Binding beside an arginine: a minibinder for a cyclophilin-type domain, swap by swap

One arginine gives this site its character. It borders a greasy patch built from two phenylalanines and a leucine, so a binder here has to satisfy a charged, polar residue and an oily surface side by side. The target is a cyclophilin-type PPIase domain from Nocardioidaceae; cyclophilins are enzymes that help proteins isomerize the bonds before proline. The binder is a minibinder of 75 residues.

Target sequence: MTVKTVPALALALAAAMLSTACSSEQSDAGSAPSSSSASPGKGGCAYVDSGQEAAKPVQKPPAEPTEKGDVPVDIATNFGDLSATLDGKTAPCAVNSFLSLARQGWYDDTSCHRITSDSRGFHVLQCGDPTGTGTGDPGYRFAEEVDADTSYEPGTIAMAKTTQPDTTGAQLFIVYDTTQLPAQYTVLGTLTPAGLAVAKKAAAAAVKGKPDGYDGPPATAVTVTGVTRG

Starting binder sequence: SDRYDADYRRVSDDVLAVDITDNETGDEYLLVVDREAEWAVLYNADRNRIAGFKYTGDLDDVDVDDVSRRVPVII

In silico complex, binder last:
Amino acid sequence: MTVKTVPALALALAAAMLSTACSSEQSDAGSAPSSSSASPGKGGCAYVDSGQEAAKPVQKPPAEPTEKGDVPVDIATNFGDLSATLDGKTAPCAVNSFLSLARQGWYDDTSCHRITSDSRGFHVLQCGDPTGTGTGDPGYRFAEEVDADTSYEPGTIAMAKTTQPDTTGAQLFIVYDTTQLPAQYTVLGTLTPAGLAVAKKAAAAAVKGKPDGYDGPPATAVTVTGVTRG
Amino acid sequence: SDRYDADYRRVSDDVLAVDITDNETGDEYLLVVDREAEWAVLYNADRNRIAGFKYTGDLDDVDVDDVSRRVPVII
């Protein structure tokens, strides 16, 4: 499959150069390839050193998840609250990590670095990097918590990862409109209807003046100011 | 590194393109770095954008192993 796509890759270069404003970022990006499955240690989750220094000082989460059910939260932004329910049953390790990072101030005053707006089915707002570049991580990584029927409906909050398995970190994305993705990204939780309305408002500002197919930095800054339990 | 073959092409004074092959999987990617826009985009072989990140460094310092290790994607 992958070998057969070389010509398409070259064509994408030409189209991308002509149709979108590209911006350069610092080359701190990437993830180490993982050849081992991250088995949970006794008591639960395995949080493995990522091989890069944390973008902001944090301690690893406890190995035993502090929550195993629904967790209401508010993710406050300069556009209002992204009210959500986190899924500690399906994604105990991702919810545990998110809550641990939130308690330590990881998400406080962080910008969302990337927005997509593509009528072919790609509408995400990507957040959770205190550097604002898209290359920062919390110094640790862990396994994806997905199953075969995972889908990414509007209102989904999911965890980003690299092309390699077991590279979930701190970055997340919010699905604010129709999005089609393979079941590879841990679903952290779901926005309430009010939270989704805020996400759509933020996204509208972030893509103002941008064409269909946009993938780049928000036109208007979207800032997460903090995370509180609901 | 031996994991990735990279063919670096200077498209213009401000734009670098890198054709990338993952030698373990056979997957192919394209990285486009635009110094003036301060933005980089990673594409999969189907011409879909799978990552975007800020890049402010020298085009001569772009390192495919570092990108593949540090940049989260959404495919």
């Amino acid at each position: 499959m992958t070998v057969k796509t070389v010509p398409a890759l070259a064509l994408a270069l030409a189209a991308a150069m002509l149709s979108t404003a590209c911006s350069s970022e610092q080359s701190d990006a990437g993830s180490a390839p993982s050849s081992s499955s991250a088995s949970p240690g006794k008591g639960g989750c395995a949080y493995v050193d990522s091989g890069q220094e944390a973008a902001k000082p944090v301690q690893k989460p406890p190995a035993e998840p502090t929550e195993k059910g629904d967790v209401p939260v508010d993710i406050a932004t300069n556009f209002g609250d992204l009210s959500a329910t986190l899924d500690g049953k399906t994604a105990p390790c991702a919810v545990n990590s998110f809550l641990s990072l939130a308690r330590q101030g990881w998400y406080d005053d962080t910008s969302c670095h990337r927005i997509t707006s593509d009528s072919r089915g790609f509408h995400v707002l990507q957040c959770g990097d205190p550097t604002g570049t898209g290359t920062g991580d919390p110094g640790y990584r862990f396994a994806e918590e997905v199953d075969a029927d995972t889908s990414y409906e509007p209102g989904t909050i999911a965890m980003a990862k690299t092309t390699q398995p077991d590279t979930t970190g701190a970055q997340l994305f919010i699905v604010y409109d129709t999005t089609q993705l393979p079941a590879q990204y841990t679903v952290l939780g779901t926005l309430t209807p009010a939270g989704l309305a805020v996400a759509k408002k933020a996204a509208a500002a972030a893509v103002k003046g941008k064409p269909d197919g946009y993938d780049g930095p928000p036109a208007t800054a979207v800032t997460v100011t903090g995370v509180t339990r609901g | 590194s031996d994991r990735y073959d990279a063919d670096y092409r200077r498209v213009s004074d401000d734009v670098l393109a890198v054709d990338i092959t993952d030698n373990e999987t056979g997957d192919e990617y394209l990285l486009v770095v635009d110094r003036e826009a301060e933005w980089a985009v990673l594409y999969n072989a189907d011409r879909n954008r799978i990552a975007g990140f800020k890049y402010t460094g020298d085009l001569d310092d772009v390192d495919v192993d570092d990108v593949s290790r540090r940049v989260p994607v959404i495919i």

The arginine is the target's R114, and the greasy patch is its F122, F173 and L181. In the starting design, the binder's I74 covers that patch, while the backbone of its I50 hydrogen-bonds to R114. Around them, W39 sits against G216 and P217, F53 covers G134 and T135, K54 pairs with T133 backbone to backbone, and R49 reaches D215. Every structure and binding outcome below is computed; however plausible, none has been measured.

Each design below changes the best design so far, and replaces it only if it is predicted to bind better.

1. How does predicted affinity change with W39Y + A45S, one swap on strand 4 and one in a loop?
Result: Predicted affinity falls, plainly but not drastically. Y39 still rests on the target's G216 and P217, as W39 did, and position 45 has no lasting contact before or after. The binder also shifts in the model. A likely reason is that tyrosine offers a smaller aromatic surface than tryptophan, though A45S came along too. The starting design remains the best.

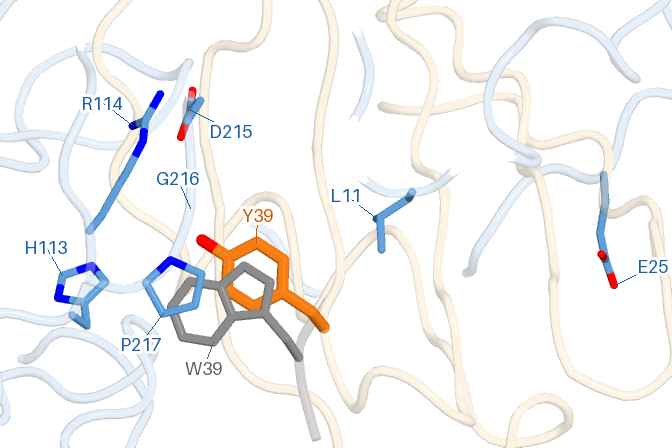
Close-up of W39Y beside the target's H113, R114, D215, G216 and P217, with the old side chain gray, the new one orange and target residues blue. Each close-up shows one of several predicted models, with close polar atoms joined by dashes; the text goes by what most predictions agree on, which may be fewer bonds.

2. Is the binding of the binder to the target higher or lower after D34N + F53N, on strands 3 and 5?
Result: Much lower, by prediction. F53 lies over the target's G134 and T135, while D34 touches nothing lasting. With both swaps, the model no longer settles on a trustworthy placement, so the new contacts can't be read. Probably the small, polar asparagine is a poor replacement for a phenylalanine ring at position 53. Neither swap is kept.

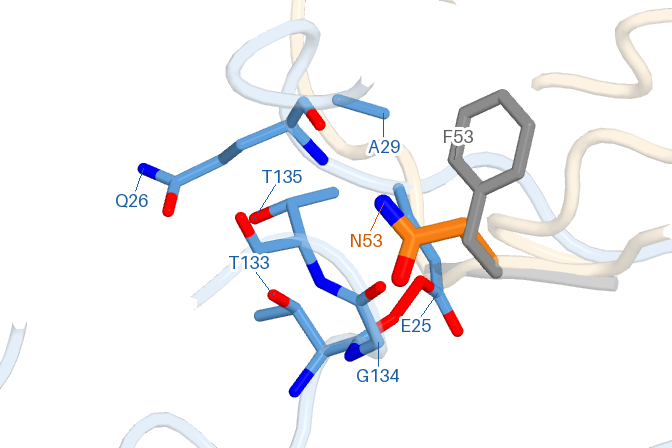
F53N laid onto the earlier design's pose, near the target's T133, G134 and T135.

3. Does the binder bind the target better with E38Y + K54D, on neighboring strands 4 and 5?
Result: No, far worse in the predictions. K54 pairs with the target's T133 backbone to backbone and also rests against it; E38 has no lasting contact. Again the model gives no dependable placement for the changed binder. Aspartate is shorter than lysine and reverses its charge, which may cost position 54 its hold, but E38Y can't be ruled out. The best design so far is unchanged.

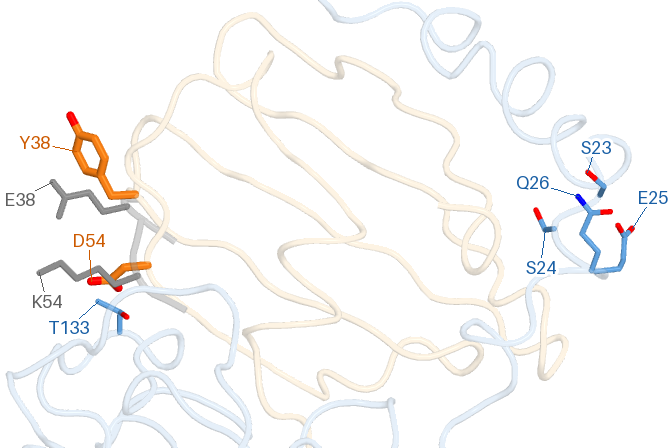
Close-up of K54D and E38Y, with the target's S23, S24, E25, Q26 and T133.

4. What's the binding outcome of D7R + I75G, one swap on strand 1 and one next to the C-terminus?
Result: A large predicted improvement. The backbone of residue 75 hydrogen-bonds to the target's Y185 with isoleucine or glycine, so that link survives the loss of the side chain. Position 7 has no lasting contact either way. The binder shifts, and its R3 now rests on the target's Q164. These contacts don't fully explain so large a gain, nor do they divide the credit. Both swaps are carried forward.

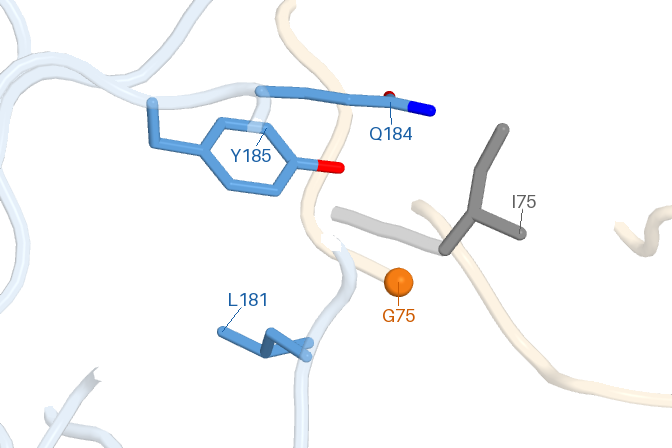
Close-up of I75G, with the target's L181, Q184 and Y185.

5. How does predicted affinity respond to S68E + I74V, on helix 1 and in the C-terminal loop?
Result: Predicted affinity rises, a plain gain. S68 only grazes the target's T162, whereas E68 hydrogen-bonds to T163 through both its backbone and its side chain. V74 stays against F122, Q126, A160 and F173, gives up L181, and takes over the backbone hydrogen bond to R114 that I50 made. R70 loses a hydrogen bond to T135. Glutamate's longer, polar side chain plausibly helps, but the two swaps aren't separated. Both join the best design so far.

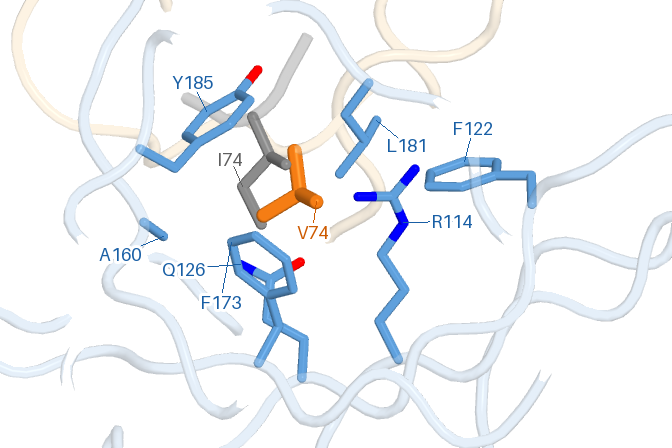
Close-up of I74V, with the target's R114, F122, Q126, A160, F173, L181 and Y185.

6. Is the binding higher or lower after Y4N + R49E, on strand 1 and in the loop before strand 5?
Result: Much lower, as modelled. Y4 hydrogen-bonds to the target's Q164, and N4 finds no lasting partner. R49 lies against D215; E49 stays there, but now sets one negative charge near another. The side-chain hydrogen bond from E68 to T163 goes too. Charge repulsion at position 49 is a reasonable suspect, alongside the lost tyrosine contact. Both swaps are dropped.

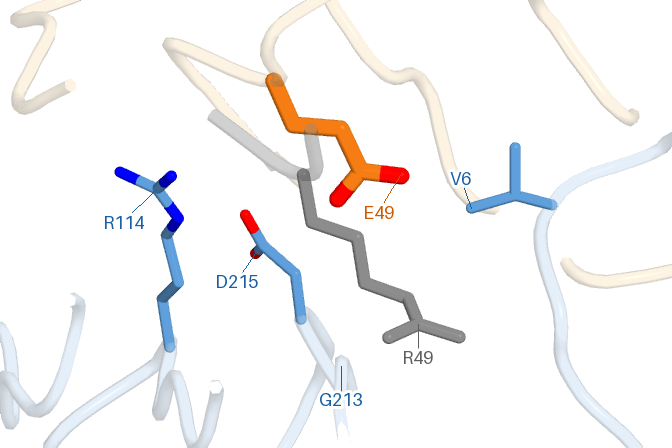
Close-up of R49E, with the target's V6, R114, G213 and D215.

7. Does the binder bind better with I50F + R70I, on strand 5 and helix 1?
Result: No, the prediction is far worse. F50 gains contact with the target's T163, where I50 only brushed R114 and T163. R70, however, leaves Q52, and I70 merely skims T162. Elsewhere R3 and Y4 let go of Q164, and Y29 lets go of T163, while R49 gains a salt bridge to D118 but nears the like-charged R120. Isoleucine can't replace arginine's charge or polarity, which may be part of the loss. The best design so far stands.

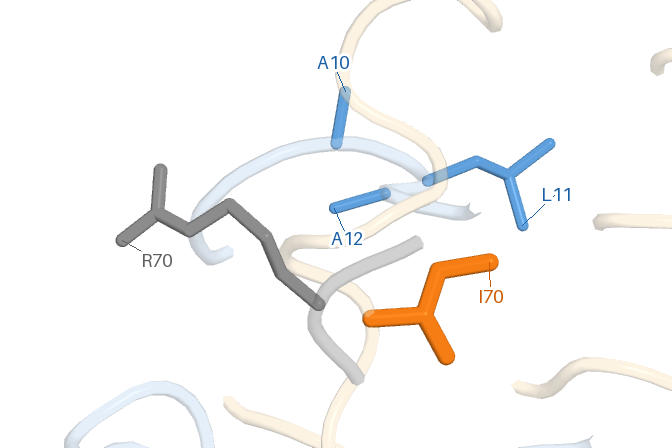
R70I in the new pose with the old binder laid over it, near the target's A10, L11 and A12.

8. What's the binding outcome of V15E + V41T, on strands 2 and 4?
Result: A predicted improvement, of plain size. Neither position has a lasting target contact before or after, although the binder shifts slightly in its modelled placement. The contacts therefore don't explain the gain. Both swaps make the binder more polar away from the interface, but whether that matters here is unknown. They are carried forward together.

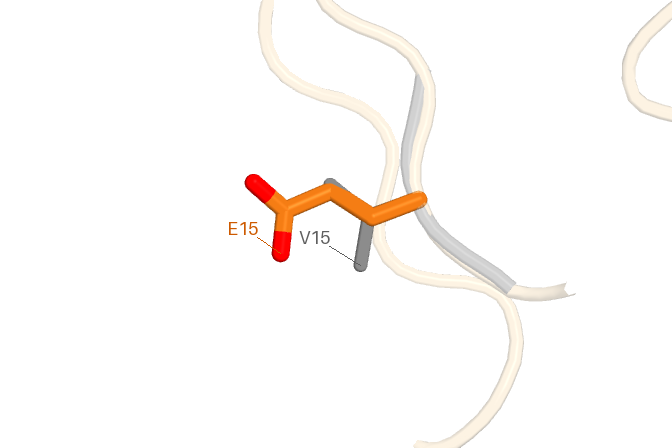
V15E in the new pose with the old binder laid over it; no target residue is close enough to be drawn.

9. What happens to predicted affinity with I50L + K54M, both on strand 5?
Result: Predicted affinity falls, by a plain margin. L50 gains a backbone hydrogen bond to the target's R114, and M54 keeps both the backbone pairing and the contact with T133. Against that, W39 loses its contact with R114. Methionine also lacks lysine's positive charge, a possible cost, though the contacts don't settle the matter. The design is set aside.

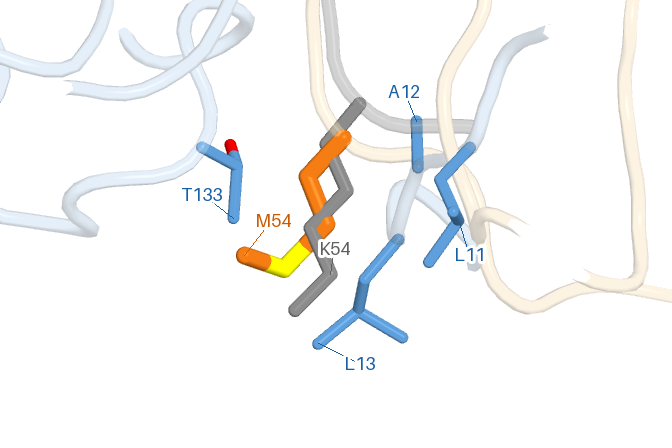
Close-up of K54M, with the target's L11, A12, L13 and T133.

10. Is the binding higher or lower after V74I + G75P, side by side in the C-terminal loop?
Result: Much lower in the predictions. I74 regains the target's L181 but loses A160 and the backbone hydrogen bond to R114. P75 touches L181, P182 and Y185, yet the backbone hydrogen bond to Y185 disappears. That fits proline's chemistry, since its backbone nitrogen has no hydrogen to give. More greasy contact doesn't make up the difference, and V74 and G75 stay.

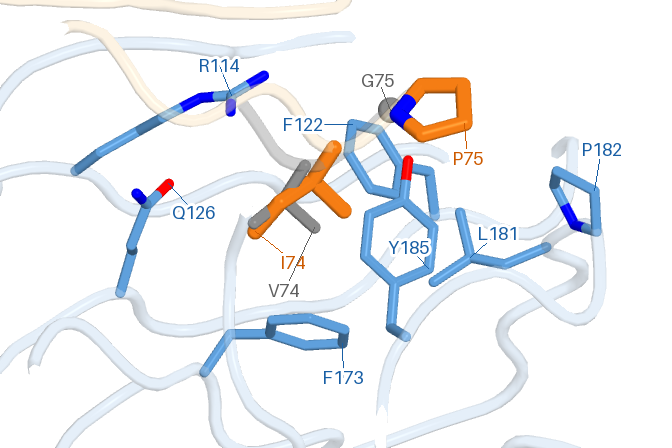
Close-up of V74I and G75P, with the target's R114, F122, Q126, F173, L181, P182 and Y185.

11. Does the binder bind the target better with Y4T + D65F, on strand 1 and helix 1?
Result: No, far worse, according to the model. Y4's hydrogen bond to the target's Q164 is gone, and T4 only skims L9. F65 brushes L11, where D65 had no lasting contact. The binder's Y8 gains a backbone pairing with the target's K4, but V74 loses Q126. Threonine lacks tyrosine's ring and reach, which may contribute. Neither swap is kept.

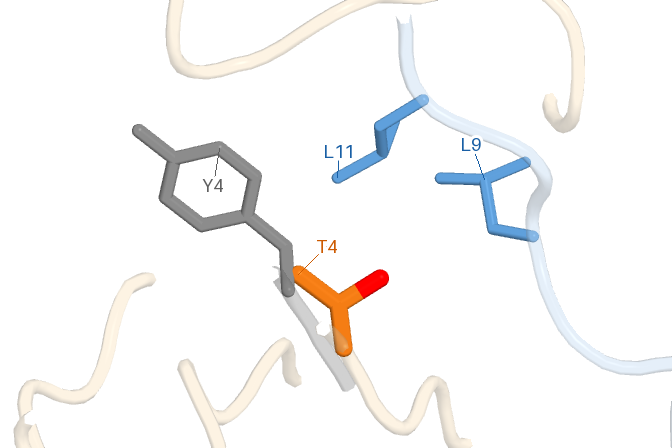
Y4T in the new pose with the old binder laid over it, near the target's L9 and L11.

12. What's the binding outcome of F53S + D63I, on strand 5 and in the loop before helix 1?
Result: A large predicted reduction. F53 covers the target's G134 and T135; S53 only grazes T133 and G134. I63 brushes a run of target residues from T5 to A10, but hydrogen bonds from Y4 to Q164, E68's backbone to T163 and R70 to Q52 all vanish. Serine's small, polar side chain probably can't do phenylalanine's job at position 53, though D63I may share the blame. The best design so far holds.

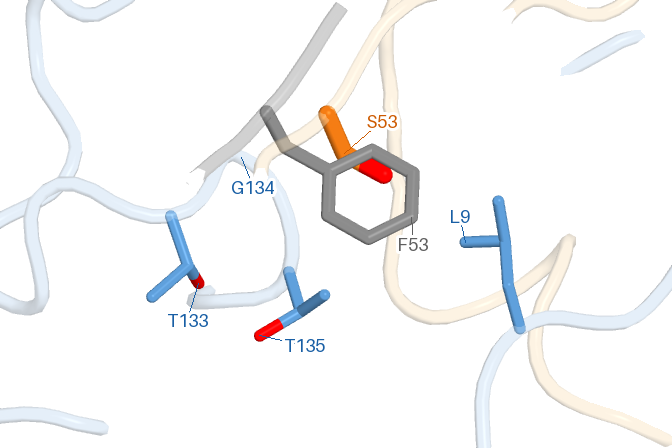
Close-up of F53S, with the target's L9, T133, G134 and T135.

13. How does predicted affinity change with R7M + R49E, on strand 1 and in the loop before strand 5?
Result: Predicted affinity falls, plainly. Position 7 makes no lasting contact as arginine or methionine. E49 remains beside the target's D215, where arginine's opposite charge is replaced by a matching one, and V74 loses Q126. Repulsion between the two acids is the likeliest reading, with R7M an unseparated partner. R7 and R49 remain.

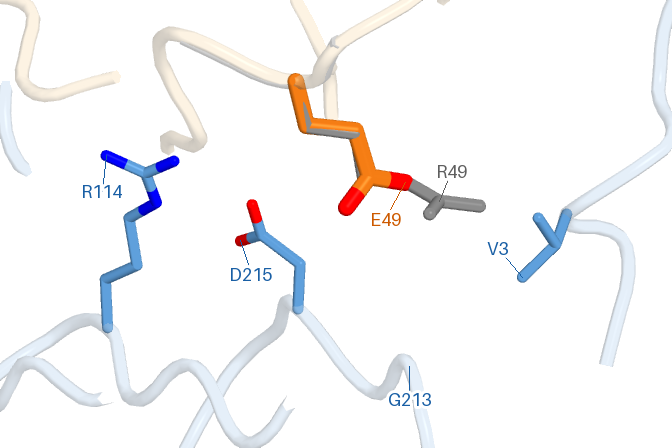
R49E in the new pose with the old binder laid over it, near the target's V3, R114, G213 and D215.

14. Is the binding higher or lower after V71S + G75I, both in the C-terminal loop?
Result: Much lower, by prediction. V71 lightly touches the target's G134, T135, K161 and T162, and G75's backbone hydrogen-bonds to Y185. The changed binder has no reliable modelled placement, so its contacts can't be compared. A bulkier side chain at position 75 may fit poorly, but V71S also swaps a greasy residue for a polar one. Both are rejected.

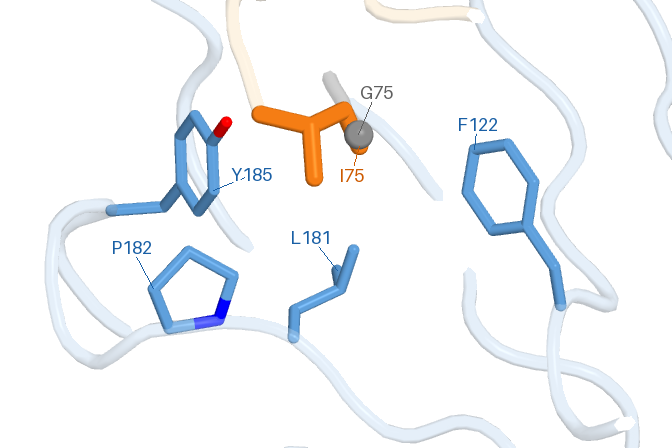
G75I laid onto the earlier design's pose, near the target's F122, L181, P182 and Y185.

15. Does the binder bind better with Y8R + V74I, on strand 1 and in the C-terminal loop?
Result: No, it is predicted to bind worse, by a plain margin. Position 8 has no lasting contact either way. I74 recovers the target's L181 but gives up A160 and its backbone hydrogen bond to R114, which I50 now makes instead. V73 gains T163, while E68 loses its backbone hydrogen bond there. The extra bulk of isoleucine brings no predicted benefit, and V74 stays.

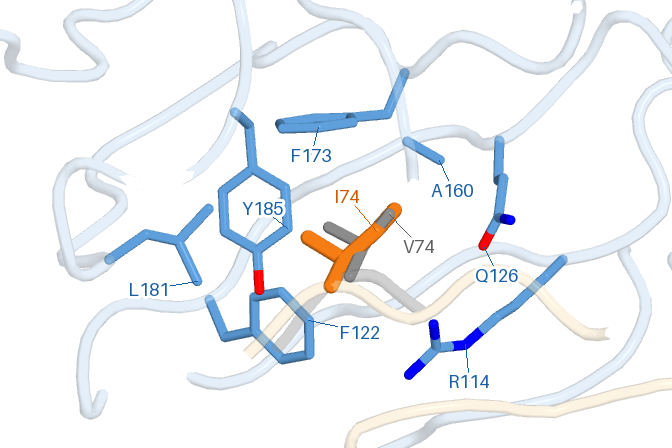
Close-up of V74I, with the target's R114, F122, Q126, A160, F173, L181 and Y185.

16. What's the binding outcome of D65E + V71A, on helix 1 and in the C-terminal loop?
Result: A large predicted reduction. A71 still brushes the target's K161 and T162 but no longer reaches G134 and T135, as expected of a smaller side chain. Position 65 has no lasting contact before or after. R70 gains contact with T135, while E68 loses its backbone hydrogen bond to T163 and V74 loses Q126. These modest changes don't fully explain the size of the drop. Neither swap is kept.

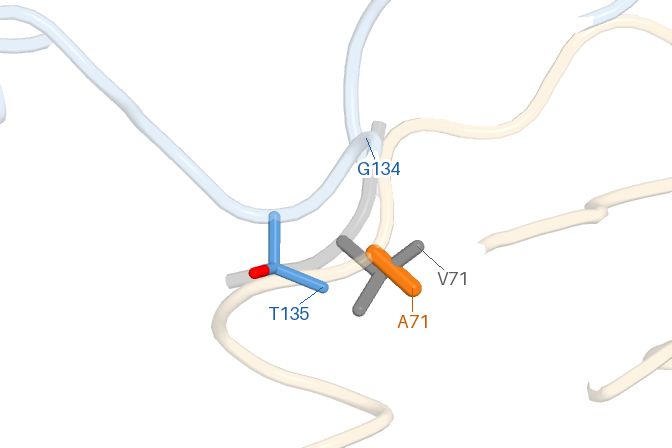
Close-up of V71A, with the target's G134 and T135.

The overall best is therefore the design from the V15E + V41T trial, which also carries D7R, I75G, S68E and I74V. It is predicted to bind far better than the starting design.

Final binder sequence: SDRYDARYRRVSDDELAVDITDNETGDEYLLVVDREAEWATLYNADRNRIAGFKYTGDLDDVDVDDVERRVPVVG

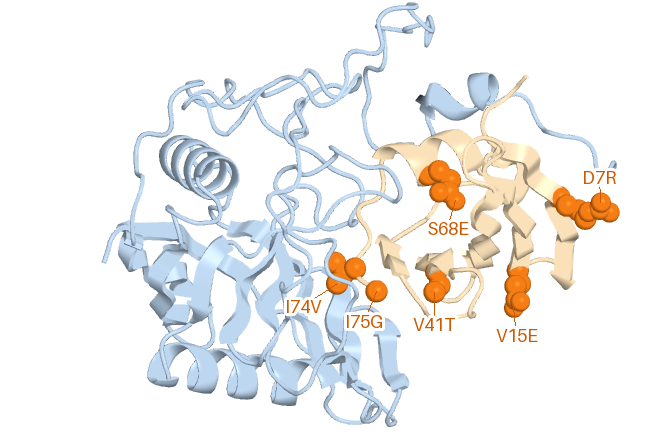
The whole final complex, with the target pale blue, the binder pale orange and side chains that differ from the start as orange spheres.

What does this target want from a binder? The predictions favor a large aromatic at position 53 over the target's G134 and T135, since both small, polar replacements come with large losses. They favor tryptophan at 39, near R114, G216 and P217, and tyrosine at 4, where it can hydrogen-bond to Q164. At 49, they favor a positive charge facing D215; glutamate loses in both designs that carry it.

The C-terminal loop needs a close fit. Valine at 74 covers F122, Q126, A160 and F173 while its backbone holds R114, and isoleucine there fares worse in both later tests. Glycine at 75 keeps the backbone link to Y185; proline and isoleucine both accompany large losses. Valine at 71 also looks worth keeping. On the helix, glutamate at 68 suits T163 and arginine at 70 suits Q52, while on strand 5 lysine at 54 looks better than aspartate or methionine beside T133.

Things to avoid are an acid facing D215, small polar residues in place of the aromatics, and added bulk at the end of the loop. All these edits came in pairs, so each lesson is a lean, firmest where a position failed with different partners. Some positions without contacts matter to the predictions too, for reasons the contacts don't show.